# Nanobody edits against an arthropod probable prefoldin subunit 6

Target, probable prefoldin subunit 6 from Arthropoda: MAENDLSKTTTLRSQLDGQLNENKVVKEELDRLDSSAVVYKLIGPALIKQDFEEARQNVNKRIDYIQQEIKRHEGNIEDVEKKAEEKRESIGKLQQQMQQIMIKQSQESQ

Starting nanobody, numbered sequentially along the chain: QVQLQESGGGLVQAGGSLRLSCAASGSIHGPYSYGWYRQAPGKQREFVAISLRWLVVTAGSVKGRFTISRDNAKNTVYLQMNSLEPEDTAVYYCNVVLGSREYWGQGTQVTVSA

In silico complex, binder last:
Amino acid sequence: MAENDLSKTTTLRSQLDGQLNENKVVKEELDRLDSSAVVYKLIGPALIKQDFEEARQNVNKRIDYIQQEIKRHEGNIEDVEKKAEEKRESIGKLQQQMQQIMIKQSQESQ
Amino acid sequence: QVQLQESGGGLVQAGGSLRLSCAASGSIHGPYSYGWYRQAPGKQREFVAISLRWLVVTAGSVKGRFTISRDNAKNTVYLQMNSLEPEDTAVYYCNVVLGSREYWGQGTQVTVSA
Repeated sequence: MAENDLSKTTTLRSQLDGQLNENKVVKEELDRLDSSAVVYKLIGPALIKQDFEEARQNVNKRIDYIQQEIKRHEGNIEDVEKKAEEKRESIGKLQQQMQQIMIKQSQESQ
Repeated sequence: QVQLQESGGGLVQAGGSLRLSCAASGSIHGPYSYGWYRQAPGKQREFVAISLRWLVVTAGSVKGRFTISRDNAKNTVYLQMNSLEPEDTAVYYCNVVLGSREYWGQGTQVTVSA
């Protein structure tokens, strides 16, 4: 359960990193261009001309959204890892207790 | 890894047309963006066009003359160049951004004579 949730969250984080990089490349190119550049929105097979400054703002909003989602998933990963570590510690303590009990029983049964 | 190979360059007279192709090979699974850049001798590489799954941007200098397109089944991106001018003479490079990685081709020469 916790390991499966961690795998899903890590996969989603990797997908978000890819999307962030893609949008950052677009942002860098848009920031270097002047208003003579032509921007189109792709809707299915169609290209619909967009206002240049509106397109820039939309890319910035997408970057902000993706960064917020990455922070949220980093928190989820941290929580799952903390729970997994607590379980490993509890199992280790139980194993040590069982080993000591077995050693004591061996020594007492003379 | 991903390797990119441009083709379709050559010598053409002003007013002519060329279609550049960029074939991607290797482990490509749905690239997020394709781009074309160009570099003339003694100048820095400049942006020509980029295609995302939801946005296409072209440089103002090629407005109305160049069109980027893609064929995802062949992992190939195209640049249709019309009404070519001598100022379009350059080495043209394709670029792919896939996940956190960026890949570049070796370039194809386009020469436009007056």

All structures and binding effects described here were computed, not measured.

## I50P and L55T

In the starting design, the first template, CDR2 residue Ile50 grazed target Val25 and Val26, while Leu55 packed against target Val39. The model suggested that I50P with L55T left affinity much lower than before. No reliable pose emerged. Proline may have distorted the backbone, but the edits were not tested separately.

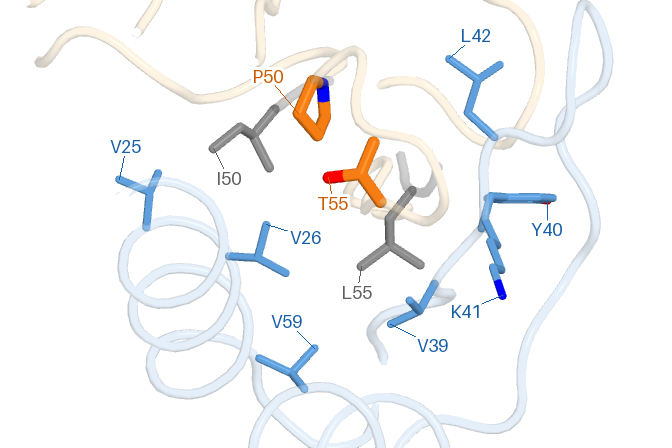
I50P and L55T near target Val25, Val26 and Val39, with old side chains gray, new ones orange and target residues blue. These views use one predicted model apiece and draw its polar contacts as dashes; a bond that most other predictions lack is treated as absent in the text.

## W54F and V57N

In CDR2, Trp54 made a backbone hydrogen bond with target Leu42 and packed against target Val59 and Arg62; Val57 rested on target Leu30 and Val39. The W54F/V57N mutant was predicted to be strongly affinity-lowering and could not be placed with confidence. A smaller ring or a polar amide on these largely hydrophobic surfaces could have been responsible.

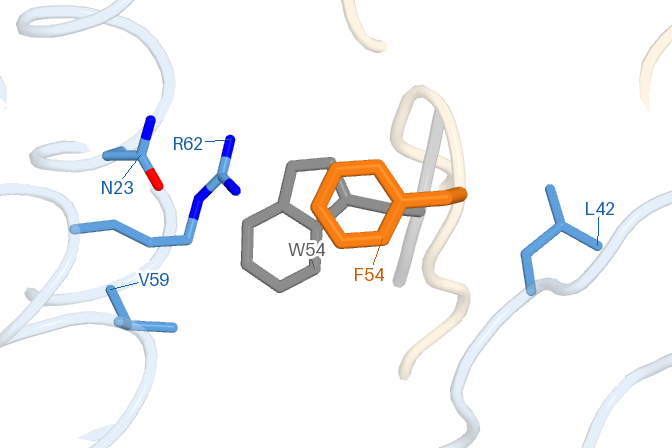
W54F laid onto the template's pose, near target Leu42, Val59 and Arg62.

## Y32F, R53V, V57N and T58Y

CDR1's Tyr32 brushed target Glu22. In CDR2, Arg53 lay near the like-charged target Arg62, Val57 covered target Leu30 and Val39, and Thr58 paired backbones with target Val38. Together, these edits appeared to impair modelled binding severely, leaving no trustworthy pose. V57N, shared with the previous mutant, was a suspect but was not isolated.

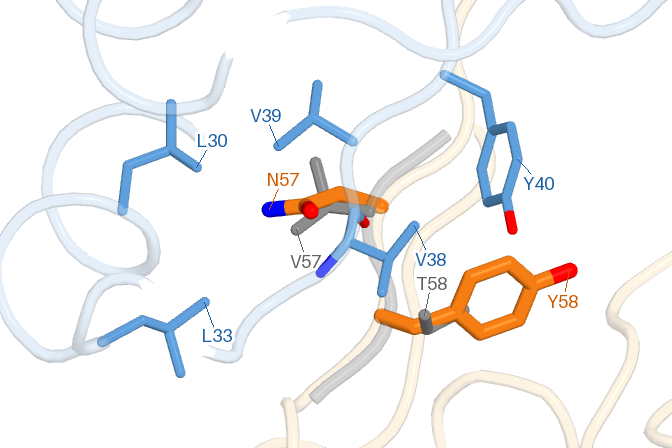
V57N and T58Y laid onto the template's pose, near target Leu30, Val38, Val39 and Tyr40.

## V57T

This edit replaced a methyl of Val57, which sat against target Leu30 and Val39, with a hydroxyl. The mutant was expected to bind more weakly than the template, and its pose was uncertain. Because threonine has nearly valine's shape, polarity was the likely problem, consistent with both asparagine mutants.

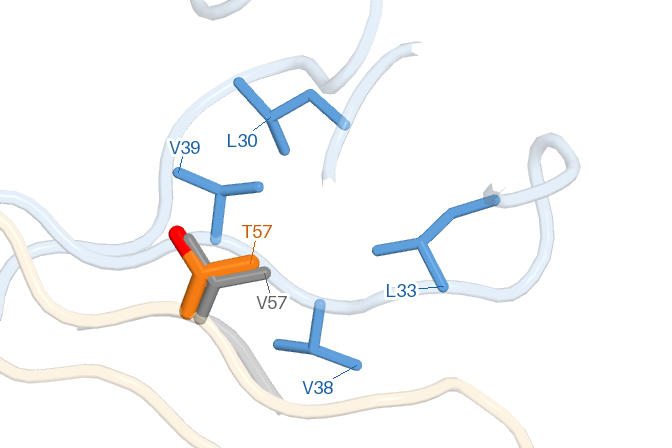
V57T near target Leu30, Leu33 and Val39.

## T58P

The backbone of Thr58 hydrogen-bonded to that of Val38, on a target strand. The model suggested that T58P left affinity far lower, with no dependable pose. Proline lacks an amide hydrogen and restricts the backbone, so it probably disrupted the strand pairing.

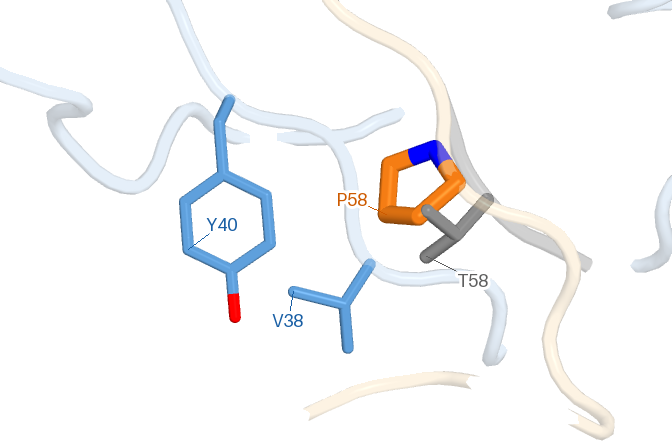
T58P beside target Val38 and Tyr40.

## V97R and G99S

In CDR3, Val97 packed against target Val25, and the Gly99 backbone hydrogen-bonded to target Asn21. The V97R/G99S mutant was predicted to be affinity-enhancing and became the template.

The pose shifted. Arg97 formed salt bridges with target Glu28 and Glu29, despite the nearby target Arg32, while Ser99 only skimmed target Val25. Binder Leu52 gained packing on target Glu29 as framework Tyr37 and Phe47 lost it. Charge pairing with the acidic helix was a plausible benefit, although neither edit was tried alone.

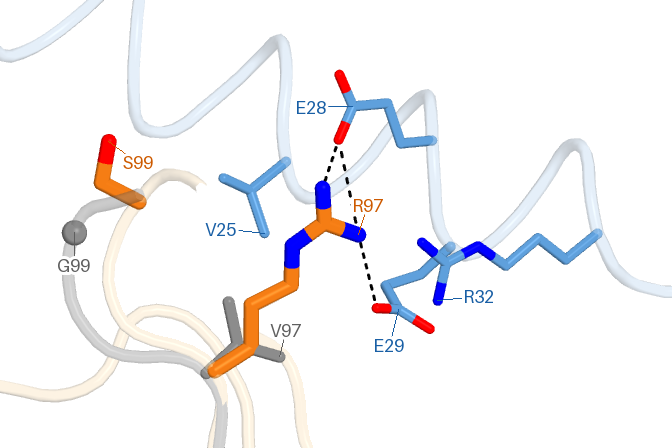
V97R and G99S near target Val25, Glu28, Glu29 and Arg32, with the old binder laid onto the new pose.

## R53Y

In the shifted pose, Arg53 packed against target Glu22 and formed a salt bridge with it. R53Y appeared to improve modelled binding and was carried forward.

Tyr53 lay across target Glu22, Val25 and Val26, and binder Leu55 gained contact with target Val26 and Leu30. Covering the helix's valines with a ring was apparently worth more than the exposed salt bridge.

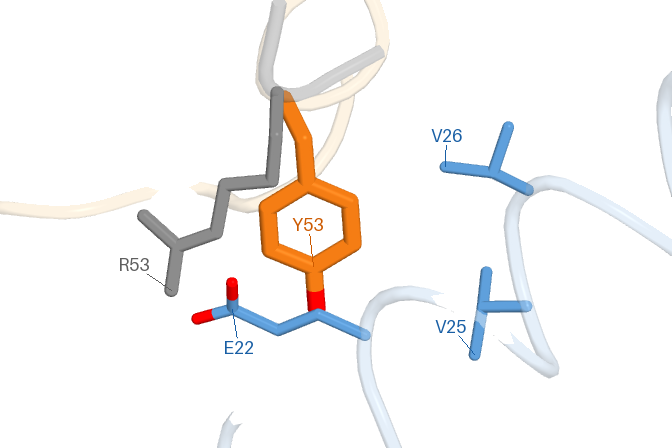
R53Y against target Glu22, Val25 and Val26.

## I50F, L52Y, L55I and R97G

Binder Ile50 grazed target Glu29, Leu52 packed on target Val26 and Glu29, and Leu55 on target Val26, Leu30 and Val39. Arg97's only steady interaction in this template was its proximity to target Arg32. The combined mutant was expected to bind much more weakly than the template and had no credible pose. Crowding in CDR2 or loss of the arginine's charge might explain this.

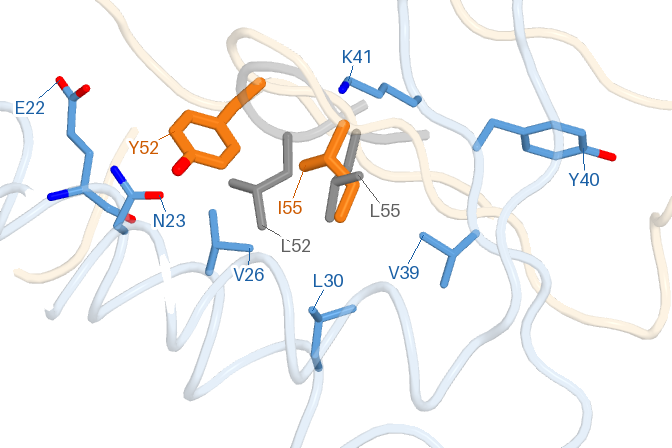
L52Y and L55I near target Glu22, Val26, Leu30 and Val39.

## P31F

Pro31 in CDR1 had no steady contact with the target. The model suggested that P31F left affinity about where it was, so the template stayed. Phe31 made no lasting contact either, which probably explains the indifference, although binder Leu55 lost its packing on target Val26.

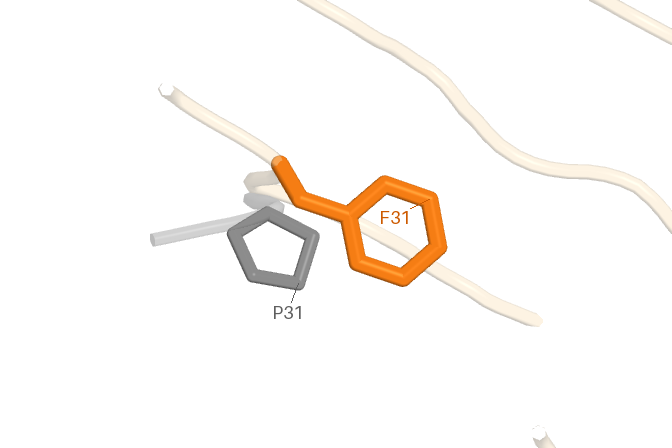
P31F, with no target residue close enough to be drawn.

## Y53G

This edit removed the ring covering target Glu22, Val25 and Val26. The mutant was predicted to be affinity-lowering. Gly53 merely brushed target Leu42, and binder Leu55 came away from target Val26 and Leu30. New CDR1 contacts with the helix apparently could not replace the lost packing.

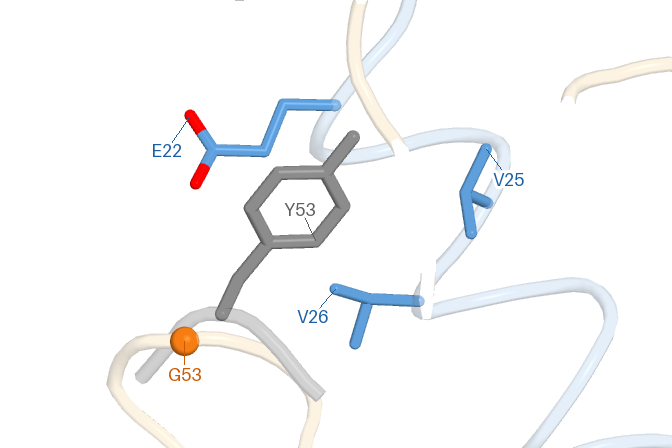
Y53G near target Glu22, Val25 and Val26.

## P31F and L55G

Binder Pro31 had no stable partner, whereas Leu55 packed against target Val26, Leu30 and Val39. The pair of edits appeared to impair modelled binding greatly.

Phe31 stayed free, and Gly55 only skimmed target Tyr40, Lys41 and Leu42. The pose shifted, drawing binder Tyr53 off target Glu22 and Val25. Since P31F alone had been neutral, losing the leucine was the likely cause in this template.

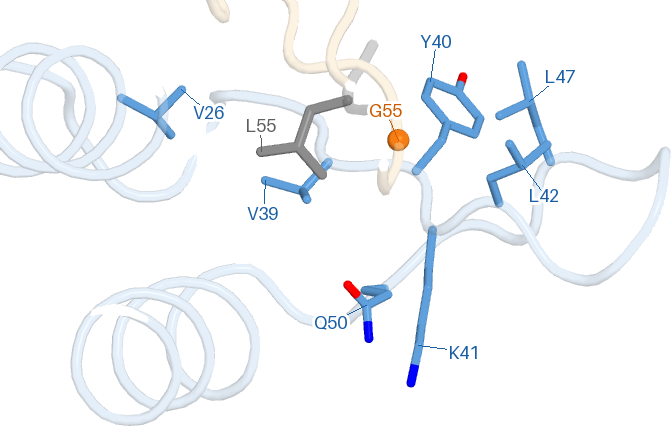
L55G near target Val26, Val39, Tyr40, Lys41 and Leu42.

## L52A

Leu52 packed against target Val26 and Glu29. The L52A mutant was expected to bind on par with the template and was not adopted. Ala52 made only glancing contact, but binder Pro31 reached target Asn21 and Val25, and binder Ser33 hydrogen-bonded to target Glu29. These gains may have offset the lost bulk.

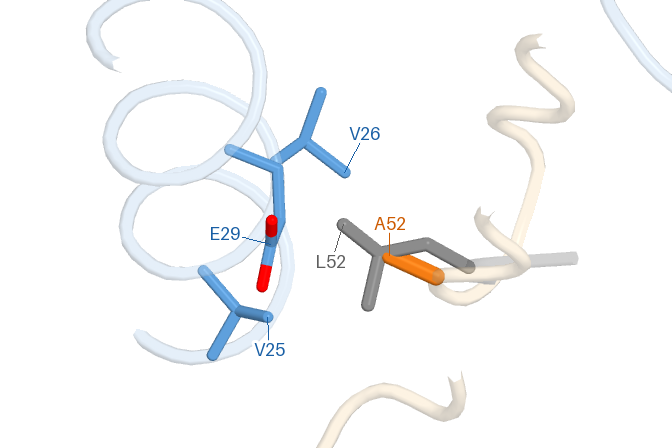
L52A near target Val25, Val26 and Glu29.

## P31F and R101D

Neither Pro31 nor CDR3's Arg101 touched the target consistently. The model suggested that P31F with R101D left affinity essentially unchanged, and the template was kept. Both new residues also stayed clear of the target, presumably why even a charge reversal mattered little.

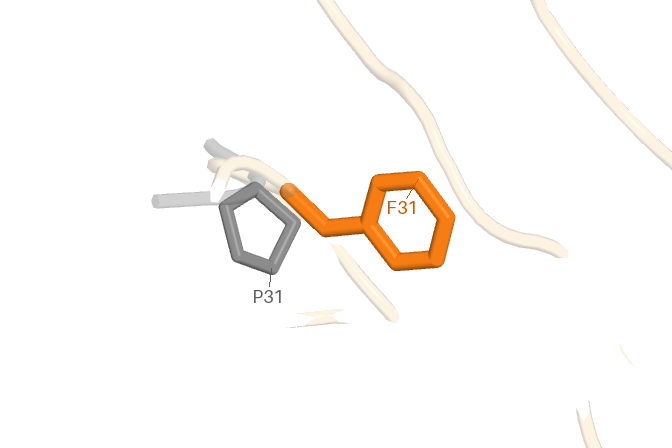
P31F in the double mutant, with no target residue near enough to be drawn.

## Y32E and I50F

Binder Tyr32 packed on target Val25, and Ile50 lightly touched target Glu29. The Y32E/I50F mutant was predicted to be affinity-preserving and was not carried forward.

Glu32 had no steady contact, Phe50 packed against target Glu29, and framework Lys63 left target Val38 and Lys49. Gains and losses may have cancelled. Phenylalanine was evidently tolerable at position 50 in this setting.

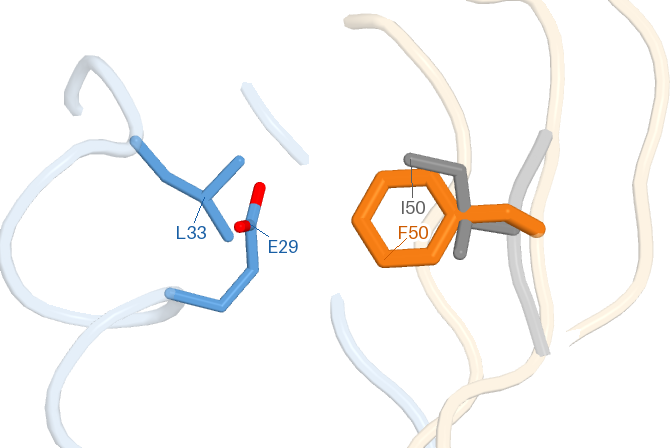
I50F near target Glu29 and Leu33.

## Y53W

This edit enlarged the ring lying on target Glu22, Val25 and Val26. Y53W appeared to have little effect on modelled binding, so tyrosine stayed. Trp53 covered the same residues, while binder Leu55 traded target Val26 and Leu30 for Lys41. Either large aromatic seemed sufficient here.

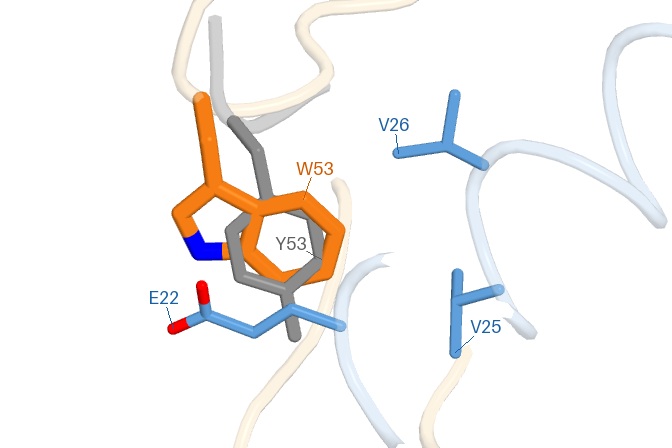
Y53W against target Glu22, Val25 and Val26.

## L52A, L55G, T58Y and S99Y

Binder Leu52 packed on target Val26 and Glu29, and Leu55 on target Val26, Leu30 and Val39. Thr58 paired backbones with target Val38, while Ser99 had no steady contact. The combined mutant was expected to bind more strongly than the template and replaced it.

The pose shifted, and Ala52 and Gly55 made only light contact. Tyr58 kept the backbone bond and added packing on target Tyr40. Tyr99 packed against target Asp17 and Asn21, hydrogen-bonding to the backbone of the former and, through its own backbone, to the latter. Binder Tyr53 moved off the target's valines toward Gln19 and Asn23.

The smaller side chains may have allowed a fit that the new tyrosines extended at either end, but no edit could be credited alone. L55G and T58Y had each appeared in a poorly rated mutant, so context seemed to matter.

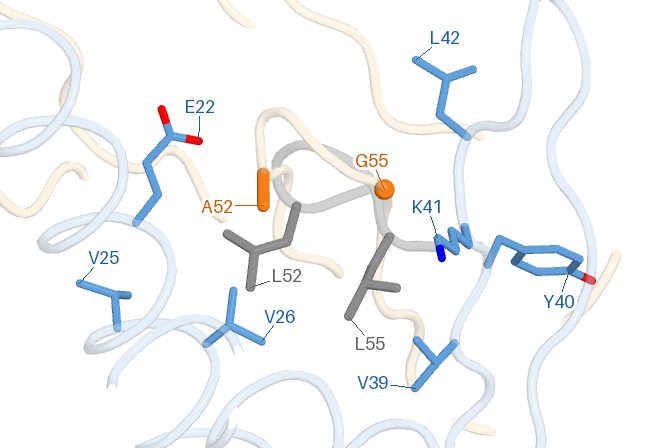
L52A and L55G near target Glu22, Val26, Val39, Tyr40 and Lys41.

## S33Y and L98I

Ser33 in CDR1 packed against target Val25, and Leu98 in CDR3 grazed target Asn21. The model suggested that S33Y with L98I left affinity much lower than before.

Tyr33 packed on target Glu22 instead, which Ile98 just brushed. Binder Ile50 lost target Val25, and binder Tyr53 lost its backbone hydrogen bond to target Glu22. The bulky ring may have displaced its neighbours, though a role for L98I could not be excluded.

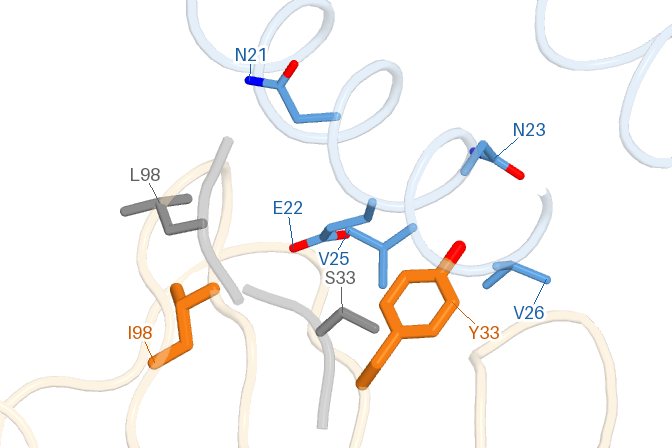
S33Y and L98I near target Asn21, Glu22 and Val25.

## Y53N

Tyr53 now packed on target Gln19 and Glu22, with a hydrogen bond to target Asn23 and another from its backbone to Glu22. The Y53N mutant was predicted to be affinity-lowering. Of these contacts, Asn53 kept only the backbone bond, probably lacking the ring's reach and surface.

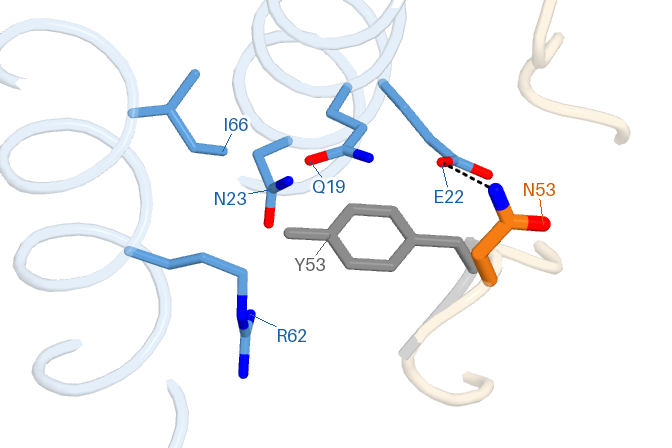
Y53N near target Gln19, Glu22 and Asn23.

## Y53H and Y58W

Binder Tyr53 engaged target Gln19, Glu22 and Asn23, while Tyr58 paired with target Val38 and packed on target Tyr40. Y53H with Y58W appeared to impair modelled binding sharply.

His53 packed on and hydrogen-bonded to target Glu22 but missed Gln19 and Asn23. Trp58 kept its predecessor's contacts, while binder Ser33 lost target Val25 and binder Val56 lost packing on target Tyr40. Shorter reach at 53 or crowding at 58 may have contributed, but the contacts did not fully explain so large a drop.

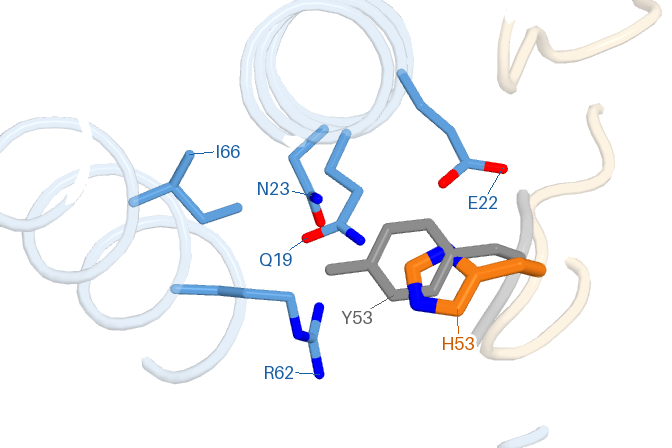
Y53H near target Gln19, Glu22 and Asn23.

## The best design and what the target wants

The best design was the L52A/L55G/T58Y/S99Y mutant, which inherited V97R and R53Y. It had a confidently modelled interface and was predicted to bind far better than the start.

Final sequence: QVQLQESGGGLVQAGGSLRLSCAASGSIHGPYSYGWYRQAPGKQREFVAISAYWGVVYAGSVKGRFTISRDNAKNTVYLQMNSLEPEDTAVYYCNVRLYSREYWGQGTQVTVSA

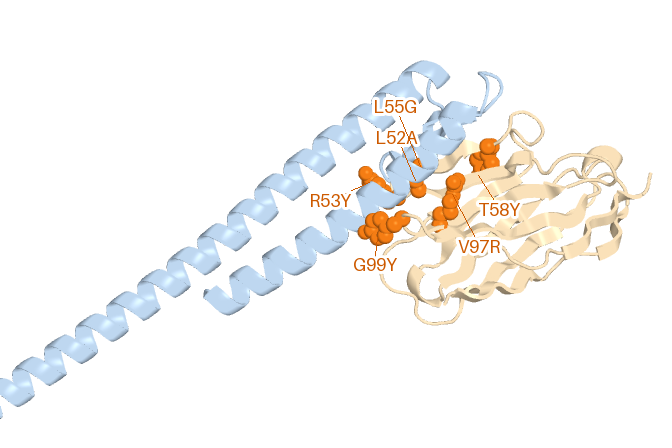
The final complex, with the target pale blue, the binder pale orange and side chains that differ from the start as orange spheres.

The predictions favored a CDR2 that paired with the target's strand, with binder Trp54, Val56 and Tyr58 making backbone hydrogen bonds to target Leu42, Tyr40 and Val38, respectively. Position 57 suited a nonpolar side chain against target Leu30 and Val39. Trp54 also packed on target Val26, Val39, Val59 and Arg62, though it was never varied alone.

Along the target's helix, the clearest predicted preference was a large aromatic at binder position 53, near target Glu22. The best combination also placed Arg97 against target Glu28 and Glu29 and Tyr99 against target Asp17 and Asn21, with framework Tyr37 and Phe47 on target Glu29. Small residues at binder positions 52 and 55 were favored only together with tyrosines at 58 and 99. The edits tried at 31 and 101 offered no gain.

The predictions argued against polar residues at binder position 57, proline at 58, small side chains at 53, and removing Leu55 without compensating edits. Less certainly, because they came with other edits, they also disfavored proline at 50 and bulk at 33.